Mutating a minibinder against a pyocin immunity protein

A binder at this site had to cover exposed aromatic rings without stranding the charges around them. The target, a pyocin immunity protein from Burkholderiales, presents tyrosines and phenylalanines among lysines, arginines and a few acids. Burying a ring is usually favorable, whereas taking water from a charged group is costly unless a partner replaces it. Every structure and binding outcome here was computed, and none was measured.

Target sequence: MDTDQLVSFLGHSSVHGALDAFLSAHGITRRPRLSDSYPYKVATPVPGLALAFEDSAQVQALHMARKSDGEFVLHELYFDCDPKKHSGAFFQGLLPLGMGAARSMAQIEAALGTPRVRRDTTNPRFPGLFASYLAKEGIVVQLKFTDAEGSALKFVRVGLLDSRHVAQGLA

Starting binder: MIVPKKIMIELEELILEHFDKPDKIIKFFKKHKISVSDLKKNALDILGMFYDDYEIELMQKLIDEN

The two are predicted to dock like this:
């Protein structure tokens, strides 16, 4: 699955023809419905890769830049990269936006530069390093690593810039 | 029971704003009296995007304390 092509679909609705065809071609047959429990998350056949949709009321309230009409907008890609997941149930492919095979903070910095936000956890019982980037106009990358040194990647979230990110100084 | 959508939206906003402050998440669950059983129904979909299984188990323990 081409993850940069997935990034190009951020902002499109679940009924947008090209996105619908792309998802079907990759064995992704489920679509979000209002009857589903929140959050509107769609699993993929790729281990550790999930798609997050947001309903139109939230898209409007959070000022997400939508590209097409429909009740549900693809607003975020979630990459669970944590190798502690059982039976290889973690993402081992190429991350989008030039991150590729990077799995440490040093490798991410080599690919994306200095993060706009970098924070350690405030509770040592929950160790981690968090980093955020404005990777390109309207696209935010948020990462978590296992420790303050950024030794191993736990997850990557690639999504539409919204009013919550603006409040955090990413805009 | 399933955690209501309104509370799930508040949880997501809290995590996105304070992903470096797990104590705020623990306080949120205590404030809303969300049980371990309720976590297992739909709140784990949000928590699992930010915390590993060990961290979630530790959160459940801390929610039940005090």
């Amino acid at each position: 699955m081409d993850t940069d092509q997935l990034v190009s679909f951020l902002g499109h609705s679940s009924v947008h023809g090209a996105l619908d065809a792309f998802l079907s071609a990759h064995g992704i047959t489920r679509r979000p419905r209002l009857s589903d429990s929140y959050p509107y998350k769609v699993a993929t056949p790729v281990p550790g890769l999930a798609l997050a949709f947001e309903d139109s009321a939230q898209v409007q309230a959070l000022h997400m830049a939508r590209k097409s009409d429909g009740e549900f907008v693809l607003h975020e890609l979630y990459f669970d990269c944590d190798p502690k997941k059982h039976s290889g149930a973690f993402f081992q492919g190429l991350l989008p936006l030039g991150m590729g095979a990077a799995r440490s903070m040093a490798q991410i910095e080599a690919a994306l530069g200095t993060p706009r936000v970098r924070r350690d956890t405030t509770n040592p019982r929950f160790p981690g390093l968090f980093a955020s980037y404005l990777a390109k106009e309207g696209i935010v990358v948020q990462l978590k690593f296992t420790d303050a040194e950024g030794s191993a990647l736990k997850f990557v979230r690639v999504g539409l810039l919204d009013s919550r990110h603006v409040a955090q100084g990413l805009a | 029971m399933i955690v209501p959508k309104k509370i799930m939206i508040e949880l997501e906003e809290l995590i996105l704003e304070h992903f470096d402050k797990p104590d705020k998440i623990i306080k949120f669950f205590k404030k809303h009296k969300i049980s371990v059983s309720d976590l297992k129904k739909n709140a784990l979909d949000i928590l699992g995007m930010f915390y590993d299984d060990y961290e979630i188990e530790l959160m459940q323990k801390l929610i039940d304390e005090n």

All mutations were in the 66-residue binder. Residues with higher numbers belong to the target, and lower-numbered target residues are marked as such. Each mutant was compared with the parent, the best design up to that point.

Initially, the binder's first helix lay against target Tyr38 and Arg164, and the following loop met Arg119 and Phe130. The third helix crossed target Pro39, while the second and fourth met at Phe126.

G48S/Y51F left predicted affinity about the same, and the parent was kept. At the end of the third helix, Ser48 made the same backbone hydrogen bond to Tyr78 as glycine had. Phe51, like the tyrosine, only grazed Lys144, so the hydroxyl seemed to contribute little.

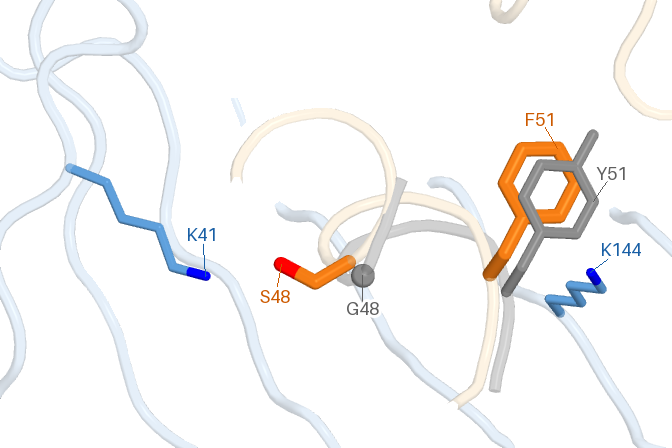
G48S/Y51F near target Lys41 and Lys144, with old side chains in gray, new ones in orange and target residues in blue. The close-ups each come from a single predicted structure, whose polar contacts are dashed; the text counts only contacts that most of the models share.

The mutant I9Q/E17G/L62K was predicted to bind about as well as the parent, which stayed. Gln9 held target Tyr38 but lost target Gln58, and Lys62 traded packing on Phe126 for a position near the like-charged Arg125. New backbone hydrogen bonds, including those from Gly17 to Arg119 and Gln168, may have compensated.

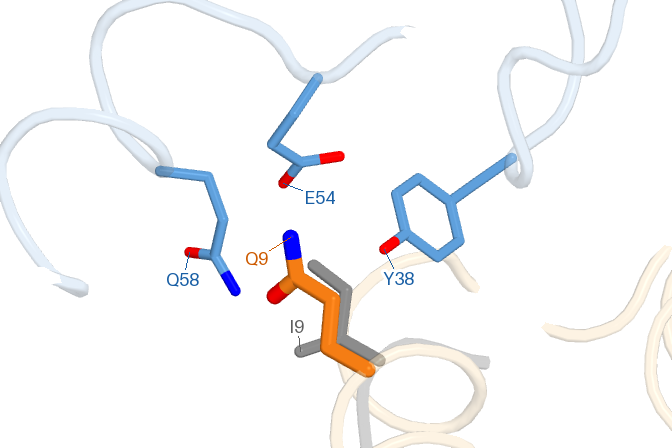
I9Q with target Tyr38, Glu54 and Gln58.

With D52A/E55D, predicted affinity fell. Asp52, in the loop before the fourth helix, had paired with Lys154, and Glu55 had reached both Lys144 and Lys154. Alanine has no charge, and the shorter Asp55 kept only its packing on Phe126. Losing these salt bridges probably outweighed removing an acid from beside Asp82.

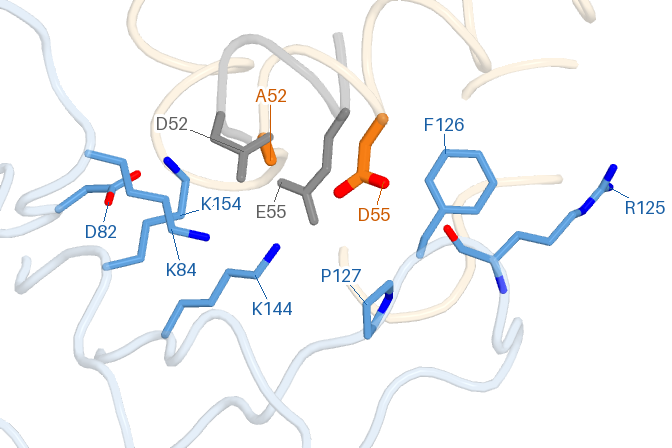
D52A/E55D with target Asp82, Phe126, Lys144 and Lys154.

I9L/M49F/L62T was expected to hurt. Leu9 preserved the isoleucine's contacts, and Phe49 added Arg157 to its packing on Tyr78. However, Thr62 no longer covered Phe126, and Lys5 lost its hydrogen bond to target Tyr40. Since Lys62 had also left Phe126 without a net penalty, that loss was an incomplete explanation.

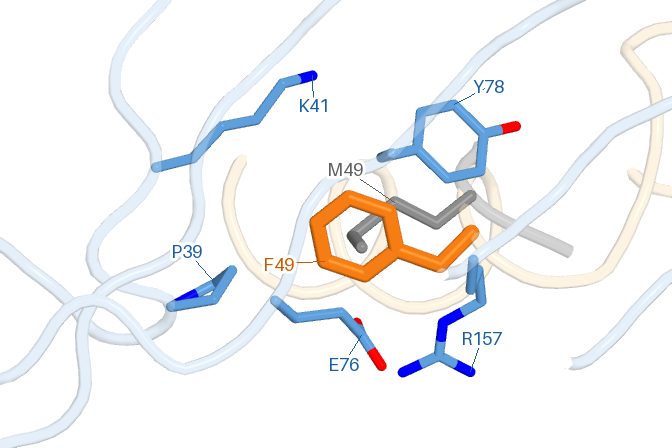
M49F with target Pro39, Tyr78 and Arg157.

Predicted affinity was lower for L16F/P22L/N42Q. Phe16 spread from Arg164 onto His165 and Gln168, and Gln42 retained the hydrogen bond to the backbone of target Tyr38. But Leu22, in the second helix, lost the proline's contact with Asn123, while Asp20 lost its packing on Arg119 and its backbone pairing with Thr122. The added bulk may have unsettled that loop.

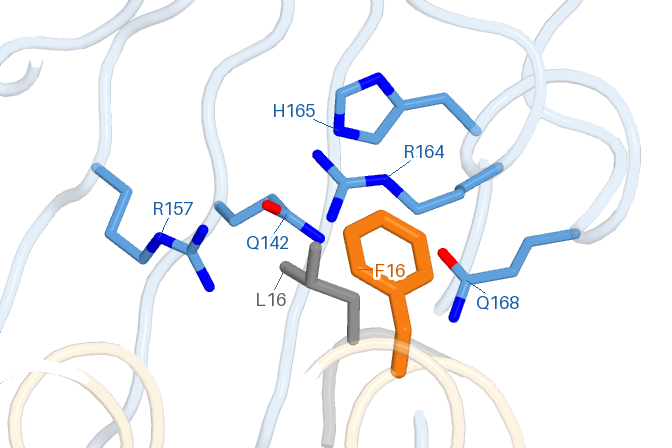
L16F with target Arg164, His165 and Gln168.

D45E/M59D was predicted to bind worse. Asp45 had rested on target Pro39 and Met59 on Phe126, but neither replacement made a steady contact, and the binder shifted. A carboxylate is a poor substitute for methionine against an aromatic ring, which may explain part of the decline.

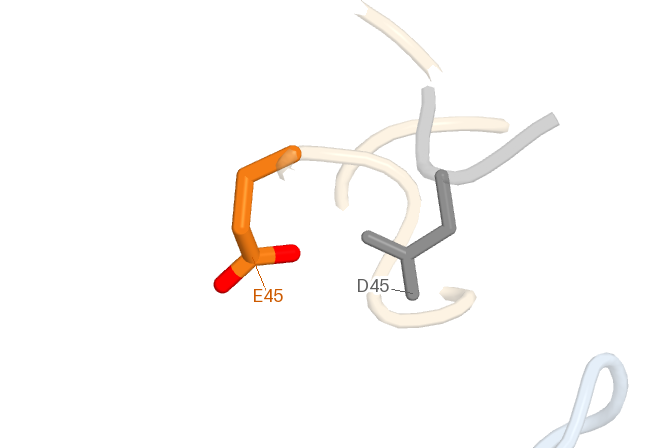
D45E, with the old binder laid onto the new pose and no target residue close enough to draw.

For I2F/I9T/F19L, predicted affinity hardly moved, and the parent remained. Phe2 settled against target Ser37, Thr9 kept target Tyr38, and Leu19 took over the phenylalanine's packing on Phe130. Lys5 again lost its hydrogen bond to target Tyr40, suggesting that this bond was dispensable.

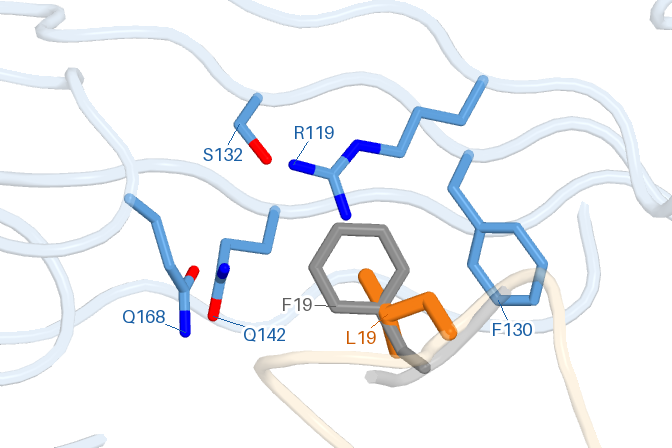
F19L with target Arg119 and Phe130.

L16V/P22D/I26M lowered predicted affinity. Val16 retained the leucine's contacts, and Met26 packed more fully on Phe126 than isoleucine had. Against that, Asp22 lost Asn123, Glu55 lost its salt bridge to Lys144, and Glu12 came near the like-charged Glu76. These polar costs plausibly exceeded the gain in packing.

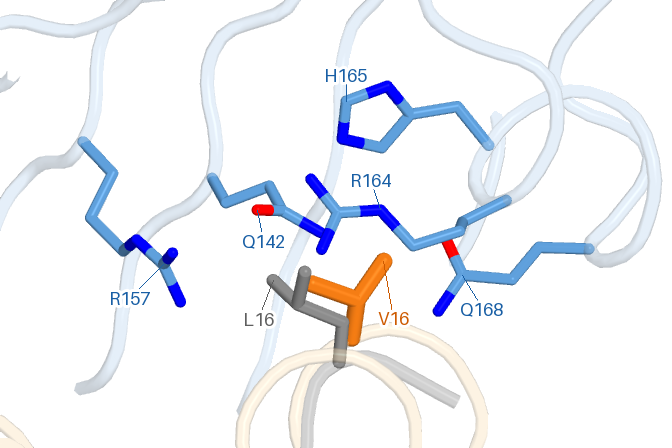
L16V with target Arg157, Arg164 and Gln168.

D20N/M49V was predicted to bind far worse, and no reliable binding arrangement emerged. In the parent, Asp20 packed on Arg119 and Phe130 and hydrogen-bonded through its backbone to Thr121 and Thr122, while Met49 lay on Tyr78. Removing a negative charge beside an arginine could have mattered, as could placing a short, branched valine in a helix.

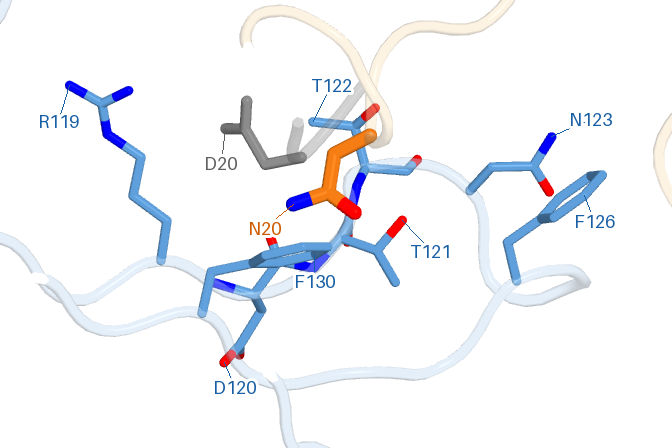
D20N laid onto the parent's pose, with target Arg119, Thr121, Thr122 and Phe130.

The pair I26Y/L62A was expected to hurt. Ile26 had brushed Phe126 and Leu62 had packed against it, but neither new residue held a steady contact. Asp20 also slipped from Arg119. Alanine was presumably too short to reach the ring, and the larger tyrosine did not fill in.

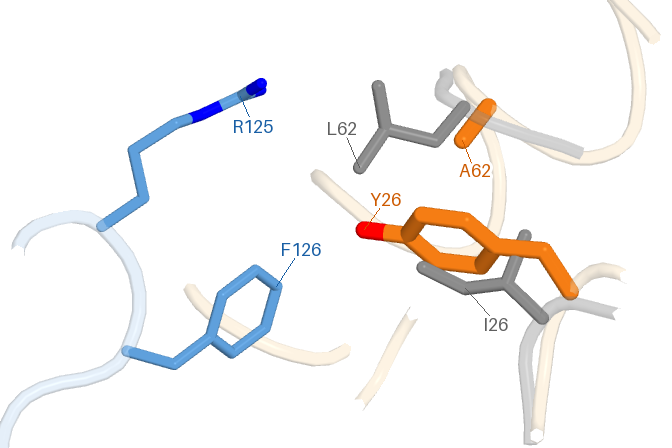
I26Y/L62A with target Arg125 and Phe126.

Predicted affinity fell steeply with E17W/D20R/M59W, which could not be placed with confidence. Arginine at position 20 would bring a positive charge toward Arg119. Tryptophans also replaced the lightly engaged Glu17 and the Met59 that covered Phe126, so repulsion and crowding were both possible causes.

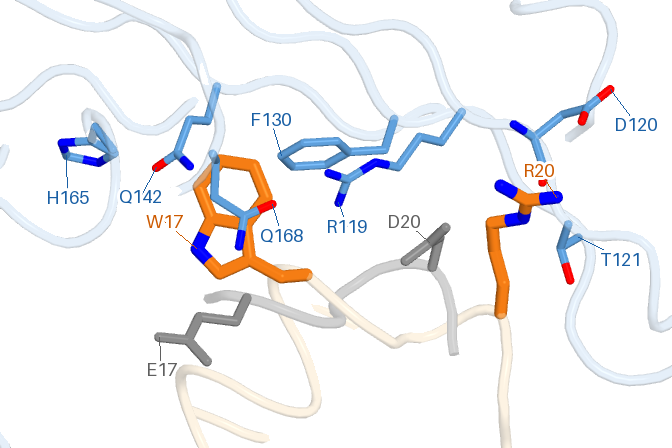
E17W/D20R with target Arg119, Phe130 and Gln168.

I9N/F19I/Y51D had much lower predicted affinity and no dependable pose. It removed the isoleucine on target Tyr38, the ring on Phe130 and the tyrosine near Lys144. Each position had tolerated an earlier substitution, so the combination or these particular side chains may have been responsible. Asp51, for instance, put a charge where both tolerated residues were aromatic.

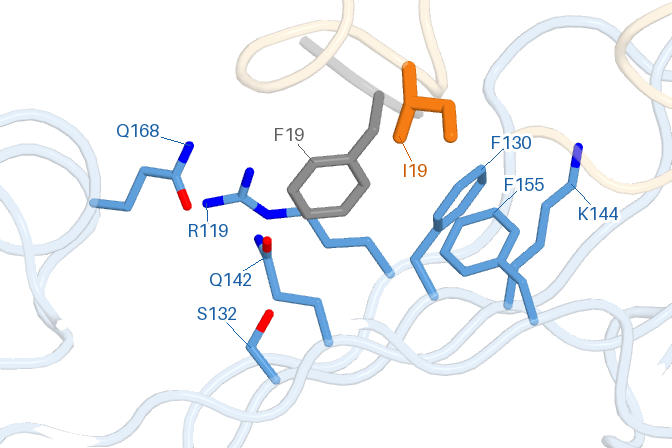
F19I laid onto the parent's pose, with target Arg119, Phe130 and Lys144.

I9A/F19Y/E55Y was likewise predicted to bind far worse, with its placement uncertain. Ala9 offered less surface to target Tyr38, and Tyr19 added a hydroxyl to the ring facing Phe130. Tyr55 lacked the charge that had paired with Lys144 and Lys154, a plausible cost but not one tested alone.

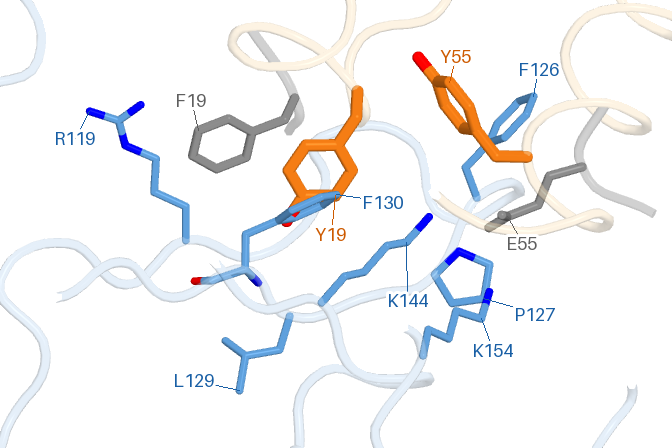
F19Y/E55Y laid onto the parent's pose, with target Phe126, Phe130, Lys144 and Lys154.

With M1G/E17K/F19Y, predicted affinity rose, and this mutant became the parent. Position 1 had no steady contact before or after. Lys17 made a backbone hydrogen bond to Arg119, which glutamate had only grazed, and Tyr19 packed on Arg119 as well as Phe130. Tyrosine suits such a spot because its ring can lie against an arginine, although the gain belonged to the mutations together. The result also suggested that F19Y alone had not caused the previous decline.

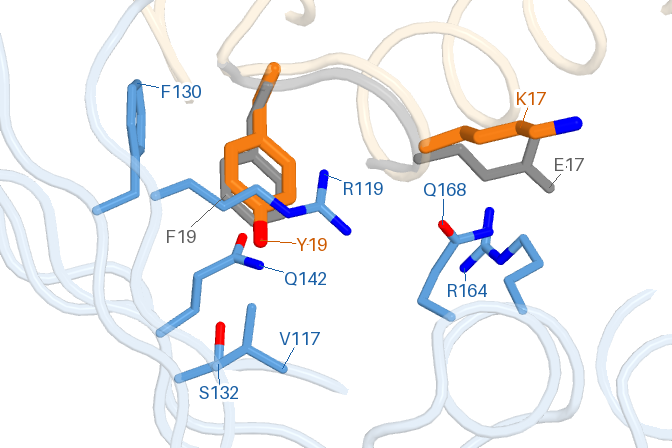
E17K/F19Y with target Arg119, Phe130 and Gln168.

E12Y/L58F was predicted to bind worse than this new parent. Glu12, in the first helix, had made a hydrogen bond to target Tyr38 and a salt bridge to Arg164, whereas Tyr12 merely packed on the arginine. Phe58 touched Arg125 and Phe126 just as leucine had, so the lost polar interactions were the likelier cause.

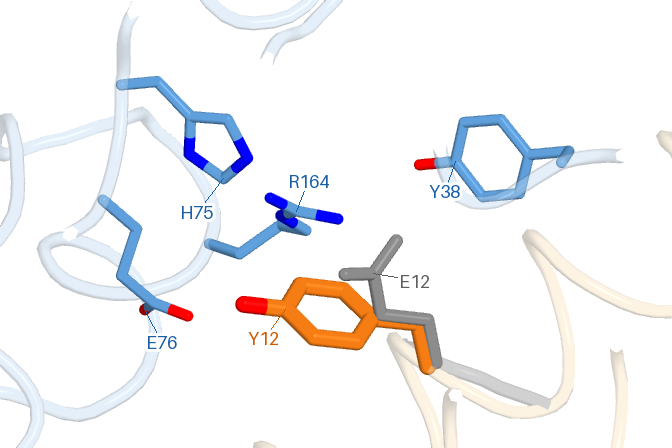
E12Y with target Tyr38, Glu76 and Arg164.

F29M/D45Y raised predicted affinity greatly and was carried forward as the parent. Neither residue at position 29 touched the target steadily. Where Asp45 had met only target Pro39, Tyr45 packed on target Tyr38, Pro39, His75 and Arg164 and hydrogen-bonded to Glu76. A ring with a polar tip appeared well matched to that mixed surface, though an internal effect of Met29 could not be excluded. The binder also shifted, bringing Leu16 onto Ala167 and Gln168 and its own Lys41 onto target Tyr38, which Lys5 and Ile9 released.

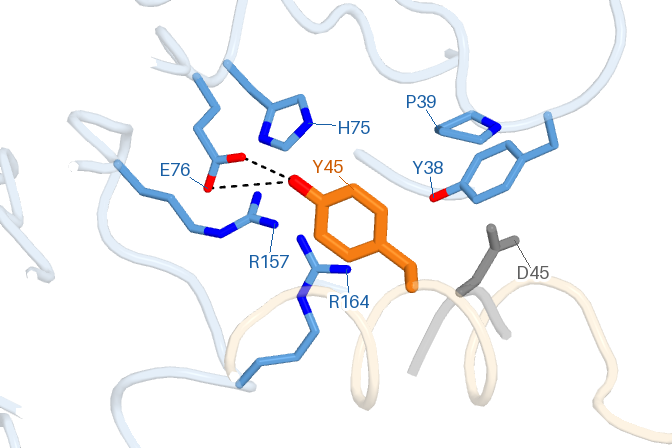
D45Y, with the old binder laid onto the new pose, beside target Tyr38, Pro39, His75, Glu76 and Arg164.

Predicted affinity was far lower for P22V/E55Q. Val22 kept Phe126 but lost Asn123. The neutral Gln55 hydrogen-bonded to the backbone of Arg125 instead of pairing with Lys144 and Lys154. The pose moved and Leu16 left its packing partners, suggesting that the lost contacts had helped position the whole binder.

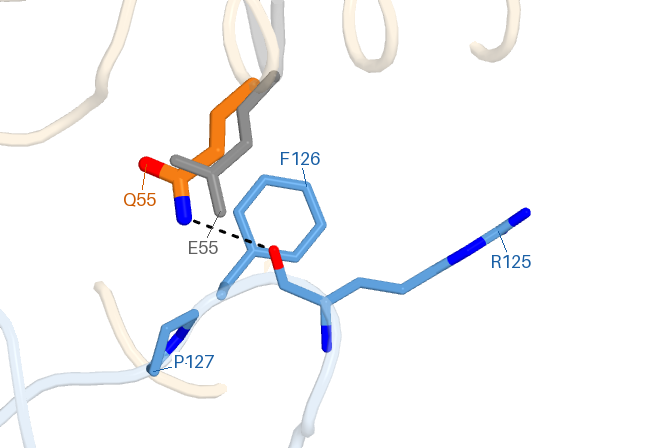
E55Q, with the old binder laid onto the new pose, beside target Arg125, Phe126 and Pro127.

L16M/E55R was expected to hurt badly. Met16 gave up the leucine's packing on Arg164, Ala167 and Gln168 for a backbone hydrogen bond to Arg119. Arg55 lay on Phe126 and Pro127 without either lysine salt bridge, as might be expected after charge reversal. The binder shifted, and Asp20 lost its salt bridge to Arg119.

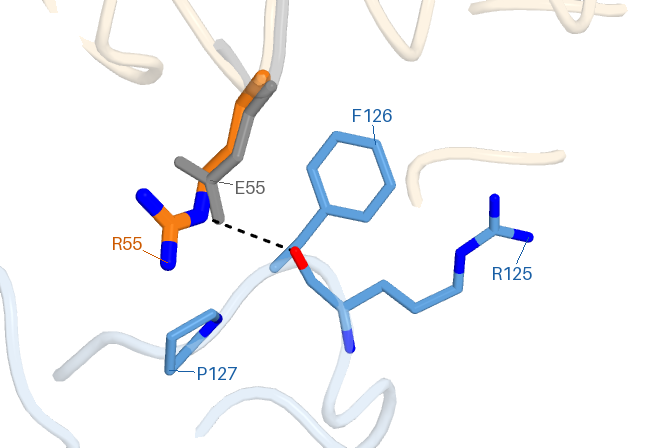
E55R, with the old binder laid onto the new pose, beside target Arg125, Phe126 and Pro127.

The best design overall was M1G/E17K/F19Y/F29M/D45Y, which had a confidently modelled interface and was predicted to bind far better than the start.

Final binder: GIVPKKIMIELEELILKHYDKPDKIIKFMKKHKISVSDLKKNALYILGMFYDDYEIELMQKLIDEN

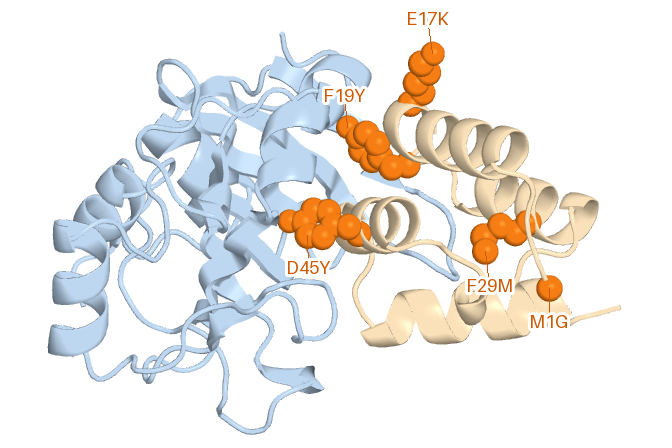
The final complex, with the target in pale blue, the binder in pale orange and side chains that differ from the start as orange spheres.

The predictions favored rings on the target's mixed surfaces and acids beside its basic residues, although no mutation was tested singly. The best design placed Tyr45 among target Tyr38, Pro39, His75, Glu76 and Arg164, and Tyr19 against Arg119 and Phe130. Asp20 paired with Arg119, Asp52 with Lys85 and Lys154, and Glu55 with Lys144 and Lys154. Nonpolar side chains completed the interface, with Leu16 on Arg164, Ala167 and Gln168, Phe50 and Tyr51 on Phe130, and Pro22, Ile26, Leu58, Met59 and Leu62 around Phe126.

The models argued against shortening, neutralizing or reversing Glu55, and against replacing Asp20 or Pro22, since every mutant that did so had lower predicted affinity. They also generally disfavored stripping nonpolar cover from Phe126, or adding a ring at the expense of a salt bridge.